Interviewer: The target is a Flavobacterium protein containing an antitoxin Xre/MbcA/ParS-like toxin-binding domain: MKKAVKKHEVQDDAINMASEPMAIYLPASFIKNNVLDNIAQNSKELFTKVIAITGLTIKILSENIFEITPKTFIKYKNNETKIPSRIAELAIELSTLYELGNVVFGNSNVFNQWLEKENPFFNNNKPVQYLNTSTGIHLIYEELKRIEFGATA

The starting design is a 63-residue minibinder: SISAEELIAGAREALEQYRRAKESGSVSERDLRRLFFAFVLLLGFLRESPDPEAQELYRKYRR

Predicted starting complex, target first:
Amino acid sequence: MKKAVKKHEVQDDAINMASEPMAIYLPASFIKNNVLDNIAQNSKELFTKVIAITGLTIKILSENIFEITPKTFIKYKNNETKIPSRIAELAIELSTLYELGNVVFGNSNVFNQWLEKENPFFNNNKPVQYLNTSTGIHLIYEELKRIEFGATA
Amino acid sequence: SISAEELIAGAREALEQYRRAKESGSVSERDLRRLFFAFVLLLGFLRESPDPEAQELYRKYRR
């Protein structure tokens, strides 16, 4: 085991090491889809979608989730400045999470109510607190899969 | 604004990219999730489109 790891450049936790080409290349390849590139670079379409599907206020989205000022959020929404890639990625993932949350809970209002309830799978924190990172969104996605699969059924 | 024709073509391509990546066996689970999330994003735009072909495609792909 130790010998194999030393002979192999590939790391199991690619995000934490110089293995970032794997994670970056696939996102870059994904972004080169013509329509997806358009959406990621045309922040107006993406951010309009995020506001509509989440039903959250600009204040909550900007300050609590994107961790930017409402003024900066509005600039991104209006295509007034270039969006950092992390902000675009988070917006994509947040929108997708809510599409899936709508499937599980029926609508975004019910999904938002669930996100606001303290949850043992999130160390008794509210799942909404995890929306500010890609990792947190993926943890919520895994919980949505568990609920839909019916662990108790 | 993204036309329905562009959206339909992009959604088909995103699904193809996801299927190829999954079939290859050489793409990490994290990157497969990212490809899936990109596809679901486009499904959301299809769902909101008034175009009949976009609506039919959404119903076909929404699982």

How does it sit?

Designer: Every structure and binding outcome here is predicted, and none is measured. The binder leans mainly on its second helix. Its Phe37 rests against target Glu93, Thr96, His138 and Tyr141, and its Val40 against target Thr96, Glu99 and Leu100. Binder Ala38, Leu41 and Phe45 meet target Leu36, Ile92 and Ile39 respectively, while binder Arg47 and Glu48 form salt bridges with target Glu99 and Lys49.

Interviewer: Rank L41F against that start. Which binds more strongly?

Designer: The start is predicted to, and remains the working design. In the middle of the second helix, leucine contacts only target Ile92, whereas phenylalanine also reaches Leu36, Ile39, Leu46, Lys49 and Ser95. However, target Lys49 loses its backbone hydrogen bond with binder Gly44 and its salt bridge with binder Glu48, which may outweigh the extra packing.

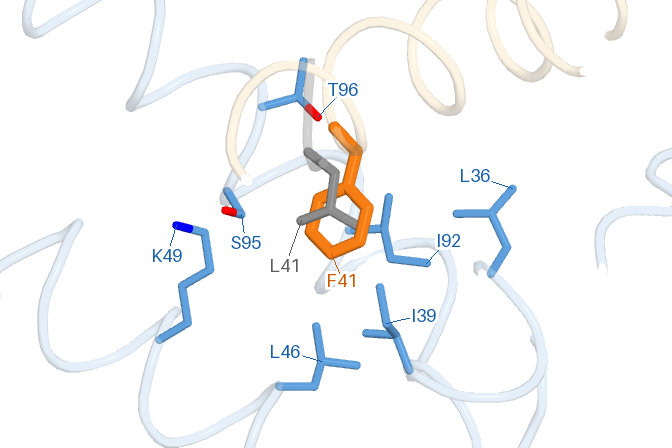
L41F, with the old side chain gray, the new one orange, and target residues including Leu36, Lys49 and Ile92 blue. Each close-up shows one of several predicted models, with close polar atoms joined by dashes; the text goes by what most predictions agree on, which may be fewer bonds.

Interviewer: Would a candidate combining D31E, L35R, L41F and L43R bind better or worse?

Designer: Better, by prediction, and it becomes the working design. Phe41 again extends beyond target Ile92 to Leu36, Ile39, Leu46 and Ser95. On the same helix, Glu31 has no steady contact, Arg35 gives up leucine's packing against target Phe30, and Arg43 grazes target Leu100. Since L41F alone fares worse, something among its companions matters, but the contacts don't reveal what.

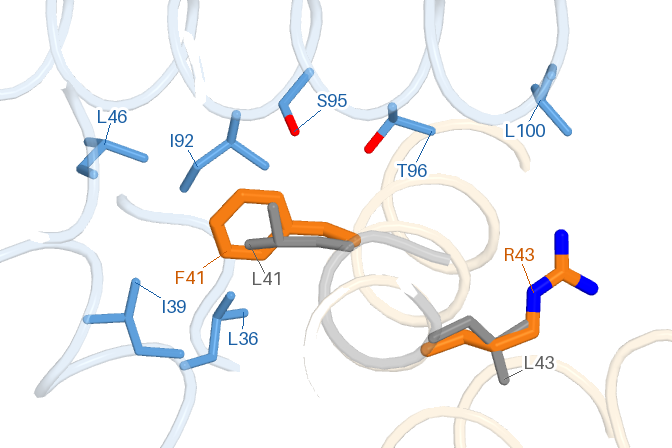
L41F and L43R with target Leu36, Ile39, Ile92 and Leu100.

Interviewer: Would A14R, F36Y, F41I and L42V compromise the hold?

Designer: Yes, the predicted loss is large, and no reliable pose emerges. Binder Phe36 ordinarily lies against target Leu100 and Tyr141, while binder Phe41 and Leu42 share target Leu36. Smaller, beta-branched residues at 41 and 42 might weaken both packing and helix, though no single substitution can be blamed.

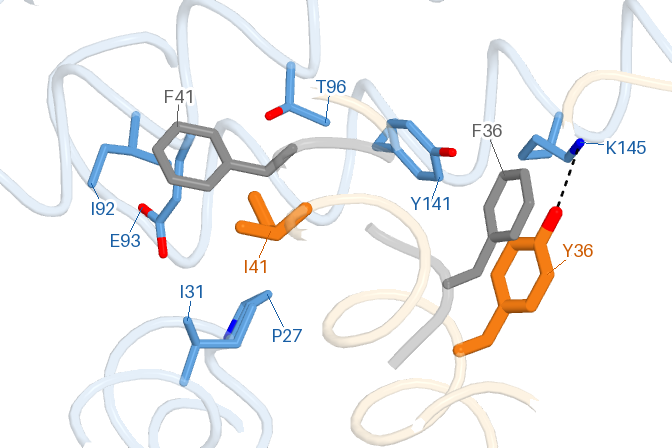
F41I and F36Y with target Ile92, Thr96 and Tyr141.

Interviewer: Say we introduce E6L, E13D, R33Q and R34L. Gain, loss or no real change?

Designer: A predicted loss. Position 6 still skims target Val35, and Asp13 gains a hydrogen bond to target Asn33. Gln33 hydrogen-bonds to target His138 and Glu142, and Leu34 meets target Phe30. But the arginines' salt bridges to target Glu142 and Glu89 disappear, so this acidic region may prefer positive partners.

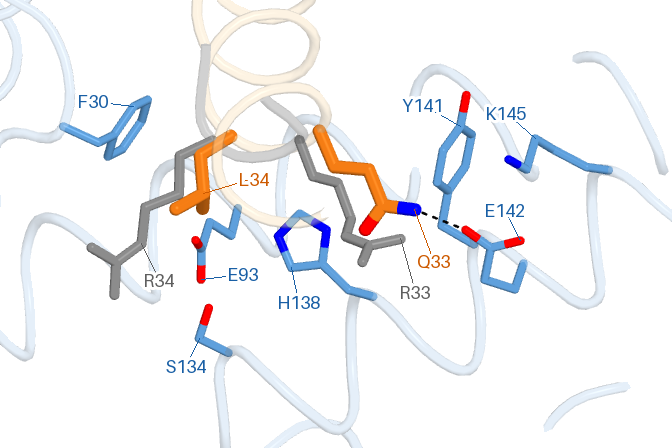
R33Q and R34L with target Phe30, His138 and Glu142.

Interviewer: How does a candidate with E6Y, L7Y, Q17I and F41V rank against the working design?

Designer: The working design appears far stronger in the predictions, which cannot place this candidate confidently. The three first-helix positions have only glancing contacts beforehand. Valine probably cannot span the hydrophobic pocket that binder Phe41 occupies, although the other substitutions may contribute.

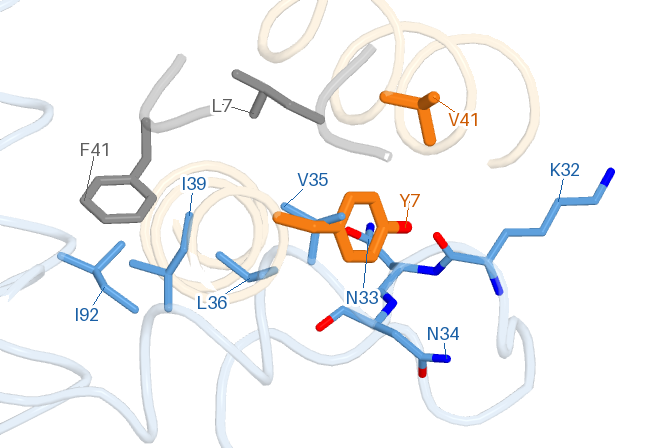
F41V and L7Y, overlaid on the earlier pose, with target Val35, Leu36 and Ile92.

Interviewer: Better or worse with I2V, A38G, R43L and E48D?

Designer: Binding is predicted to be far worse. In the binder's opening loop, Val2 keeps target Val35 but loses Asn38 and Ile39. The shorter Asp48 no longer bridges to target Lys49, and Leu43 loses a faint contact with target Leu100. Gly38 still brushes target Leu36, but glycine's flexibility could loosen the helix.

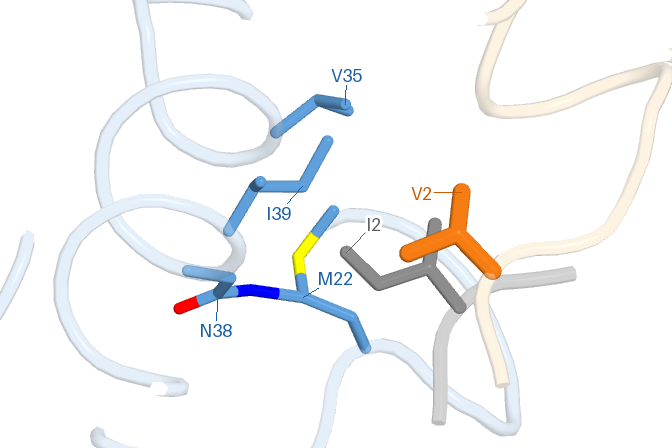
I2V with target Val35, Asn38 and Ile39.

Interviewer: Are S1M, Q17E, V40R and F45A likely to weaken the grip?

Designer: Yes, severely in the prediction, with no dependable pose. Binder Ser1 and Gln17 offer little contact to lose. Alanine, though, removes the ring lying against target Ile39, Glu45 and Lys49, and arginine puts a long, charged chain in valine's compact site. Either could plausibly hurt.

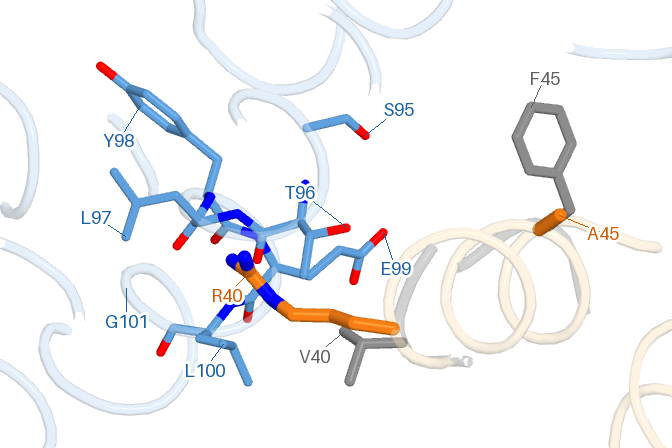
F45A and V40R, overlaid on the earlier pose, with target Thr96, Glu99 and Leu100.

Interviewer: Suppose we make Q17A, F37T, F45L and R47E. Gain or loss?

Designer: A large computed loss, with a shifted pose. Of phenylalanine's target partners, Thr37 keeps only Glu93, and Leu45 keeps only Lys49. Reversing the charge at binder position 47 removes the salt bridge to target Glu99, and binder Val40 slips off target Glu99 and Leu100. Several supports go together, so their individual costs are unclear.

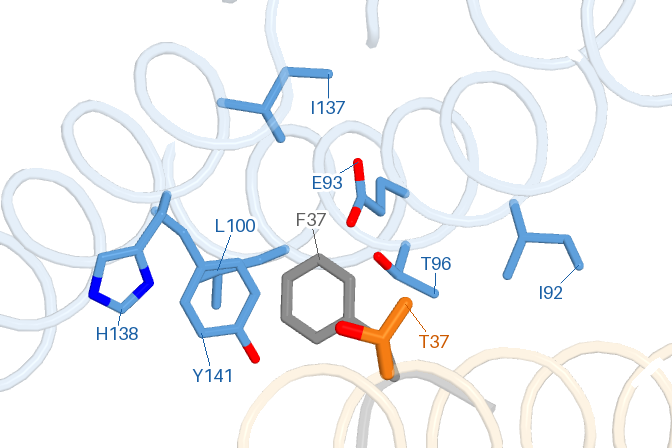
F37T with target Glu93, Thr96, His138 and Tyr141.

Interviewer: Which binds more strongly, the working design or a candidate with E6M, R34W, F37K and F45Y?

Designer: The working design, by a wide predicted margin. The candidate sits differently, with Lys37 bridging to target Glu89 and Glu93 in place of the aromatic packing, and Tyr45 making no steady contact. Met6 finds target Asn34 and Asn38, and Trp34 finds target Ala28 and Ile31, but these apparently cannot compensate.

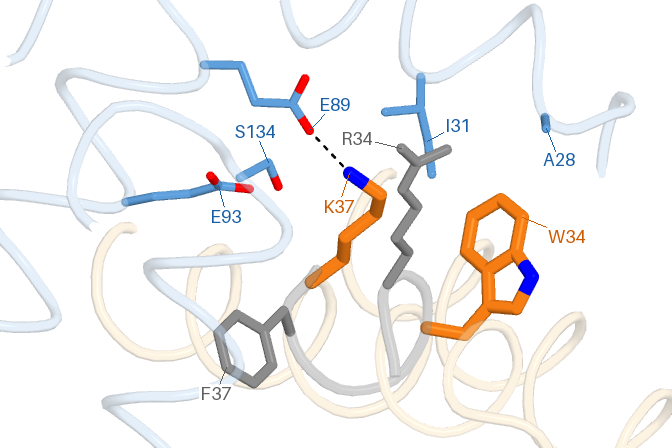
F37K and R34W, with the old binder overlaid on the new pose, near target Ile31, Glu89 and Glu93.

Interviewer: Would V40Y alone bind better or worse?

Designer: Far worse, as modelled. Tyrosine meets the same target residues as valine, Thr96, Glu99 and Leu100, so its bulk brings no new partner. Meanwhile binder Glu48 loses its salt bridge to target Lys49. I infer that the ring is too large for the helix to settle closely here.

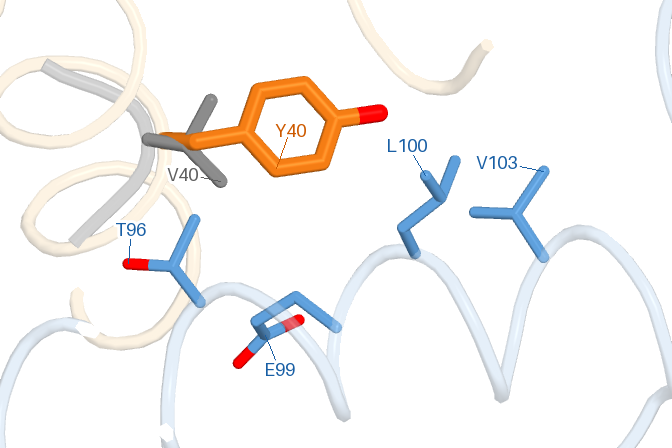
V40Y with target Thr96, Glu99, Leu100 and Val103.

Interviewer: Would E13W, Q17E, F37I and A38V compromise binding?

Designer: Yes, a large drop is expected. Trp13 gains packing against target Pro27, Ser29 and Phe30, and Val38 against target Leu36. But Ile37 loses the ring's contacts with target His138 and Tyr141, the pose shifts, and binder Val40 leaves target Leu100. Hydrophobicity alone may be insufficient at 37, though this candidate doesn't isolate that.

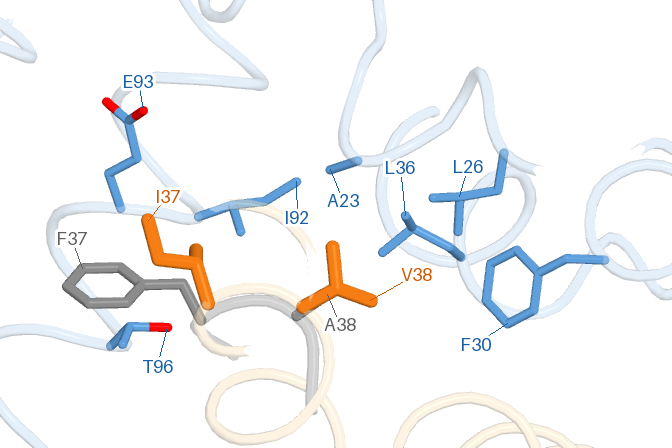
F37I and A38V with target Leu36, Glu93 and Thr96.

Interviewer: Say we put in A38I. Gain, loss or no real change?

Designer: A predicted gain, and this becomes the working design. Alanine on the second helix only grazes target Leu36, whereas isoleucine nestles against it, probably filling spare hydrophobic space. Binder Leu42 loses its own contact with that leucine, but binder Gln17 now meets target Ile31, and binder Phe41 gains a backbone hydrogen bond with target Thr96.

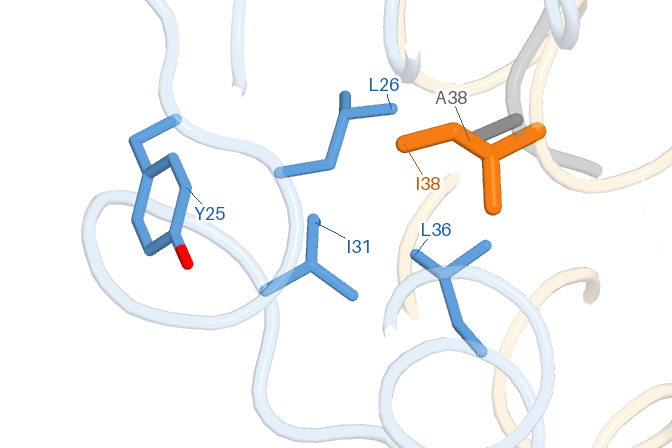
A38I with target Tyr25, Leu26, Ile31 and Leu36.

Interviewer: Rank I2V, I8A, R34K and E48D together against that design.

Designer: The working design is predicted to bind far more strongly. Val2 merely brushes target Val35 and Ile39, where isoleucine packs. Asp48 keeps the bridge to target Lys49 but sits near target Glu99, which may repel it. Binder positions 8 and 34 make little contact either way. The pose also shifts, separating binder Phe36 from target Tyr141.

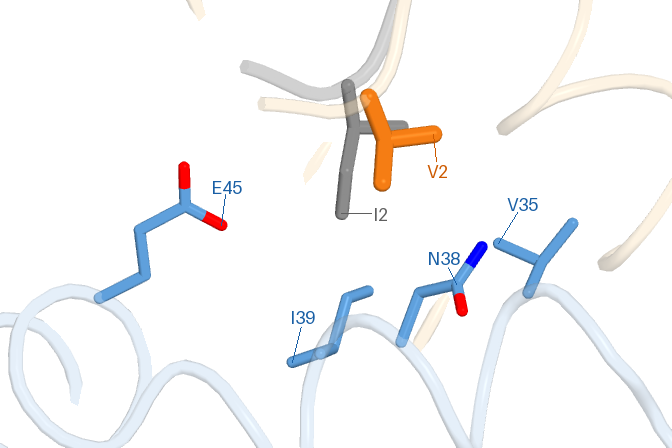
I2V with target Val35, Asn38, Ile39 and Glu45.

Interviewer: Is S49Q better or worse?

Designer: Worse, in the prediction. Neither serine nor glutamine contacts the target steadily from this loop after the second helix. Neighbouring Glu48 loses its salt bridge to target Lys49, however, suggesting an indirect effect through local geometry.

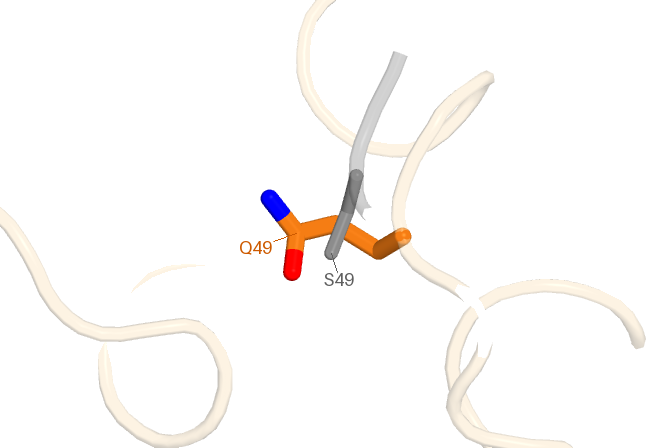
S49Q, with the old binder overlaid on the new pose and no target residue close enough to draw.

Interviewer: Would G10A loosen the hold?

Designer: Yes, the modelled hold is much weaker. Gly10 in the first helix makes a backbone hydrogen bond with target Asn33. Alanine instead leans on target Val35, and the pose shifts. Even a methyl group may obstruct the close approach that glycine allows.

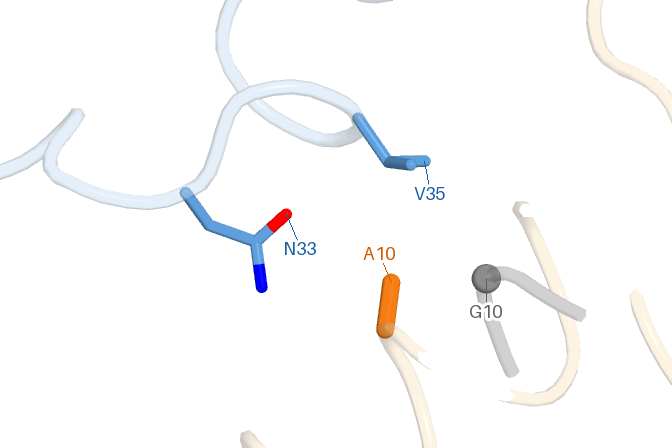
G10A with target Asn33 and Val35.

Interviewer: Take I2M, A14G, F36A and F37W. Gain or loss?

Designer: A large predicted loss, without a trustworthy pose. Alanine at 36 removes the ring contacting target Leu100 and Tyr141, tryptophan may overfill the site of binder Phe37, and glycine could destabilize the first helix. These possibilities can't be separated here.

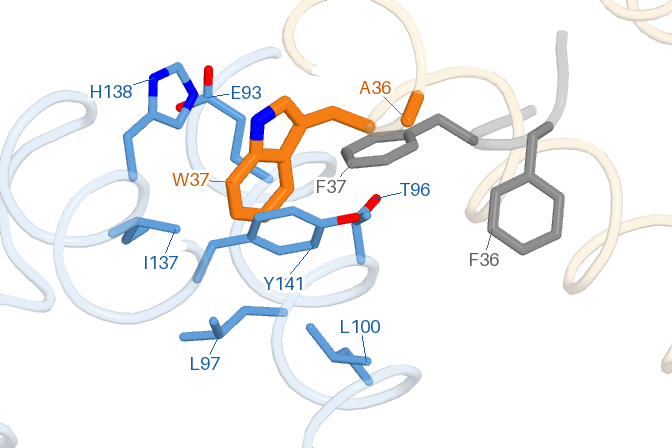
F37W and F36A with target Thr96, Leu100, His138 and Tyr141.

Interviewer: Which is stronger, the working design or one carrying L7M, R30G, V40L and F45Y?

Designer: The predictions heavily favor the working design and leave the candidate's placement uncertain. Binder Leu7 and Arg30 have little or no contact beforehand, whereas Val40 and Phe45 lie directly against the target. Those two sites may resist even modest enlargement, though the glycine could also weaken the helix.

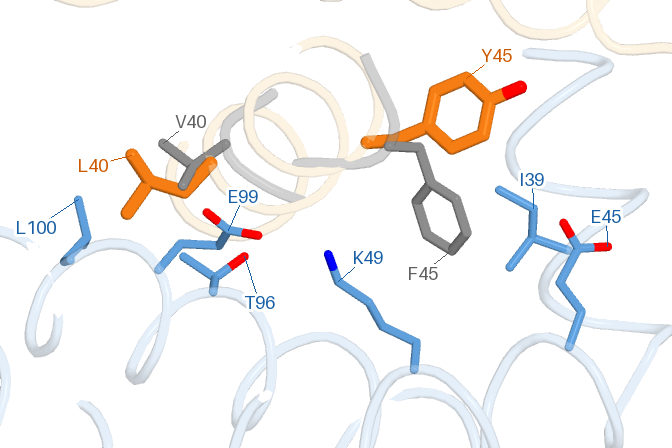
V40L and F45Y, overlaid on the earlier pose, with target Ile39, Lys49, Thr96 and Leu100.

Interviewer: Would A4P bind better or worse?

Designer: Neither; predicted binding is about the same, and the working design keeps alanine. Neither residue makes steady target contact. Proline often disrupts helices, but is probably tolerated this near the beginning of the first one.

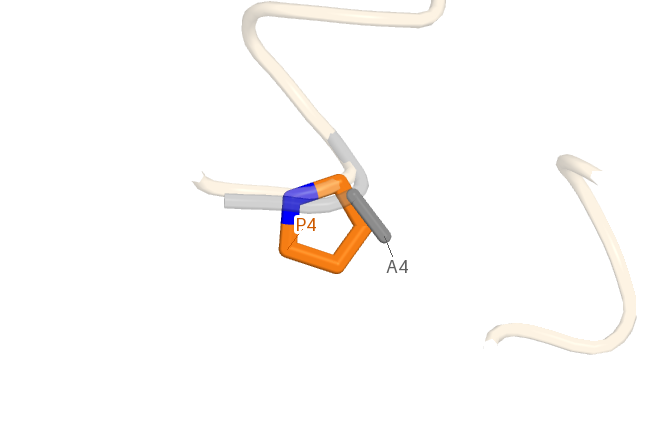
A4P, with no target residue close enough to draw.

Interviewer: Would R30L, R33Q, R35E and E48Q compromise the hold?

Designer: Yes, it is expected to weaken. Leu30 gains packing against target His138, Gln33 hydrogen-bonds to target His138 and Lys145, and Glu35 trades packing against target Ile31 for a bridge to target Lys32. But Gln48 cannot form the salt bridge to target Lys49, and the shifted binder loses Ile2's contact with target Val35 and Gly10's bond with target Asn33. Those losses seem to outweigh the gains.

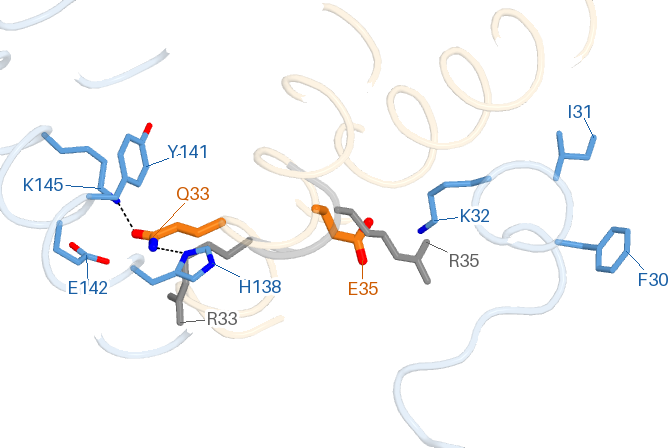
R33Q and R35E with target Lys32, His138, Tyr141 and Lys145.

Interviewer: Which design comes out best overall?

Designer: The one carrying D31E, L35R, A38I, L41F and L43R. It has a confidently modelled interface and is predicted to bind far better than the start: SISAEELIAGAREALEQYRRAKESGSVSERELRRRFFIFVFLRGFLRESPDPEAQELYRKYRR

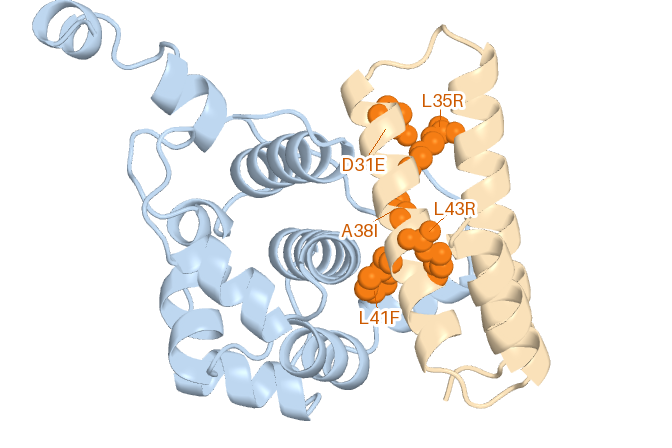
The whole final complex, target pale blue and binder pale orange, with side chains that differ from the start as orange spheres.

Interviewer: What does this target want from a binder?

Designer: The predictions favor a closely fitted hydrophobic face on the second helix. Binder Phe36 and Phe37 cover the area around target Tyr141, compact Val40 sits by target Thr96 and Leu100, and Ile38 reaches target Leu36. Binder Phe41 and Phe45 cover the patch around target Ile39, although Phe41 is favored only with its accompanying substitutions.

Around that face, they favor keeping binder Ile2 for packing, Gly10 for close approach, and Arg47 and Glu48 for pairing with target Glu99 and Lys49. Single substitutions argue against tyrosine at 40, alanine at 10 and glutamine at 49. Replacing the phenylalanines, or shortening or neutralizing Glu48, also looks unfavorable, though that evidence comes only from combined substitutions.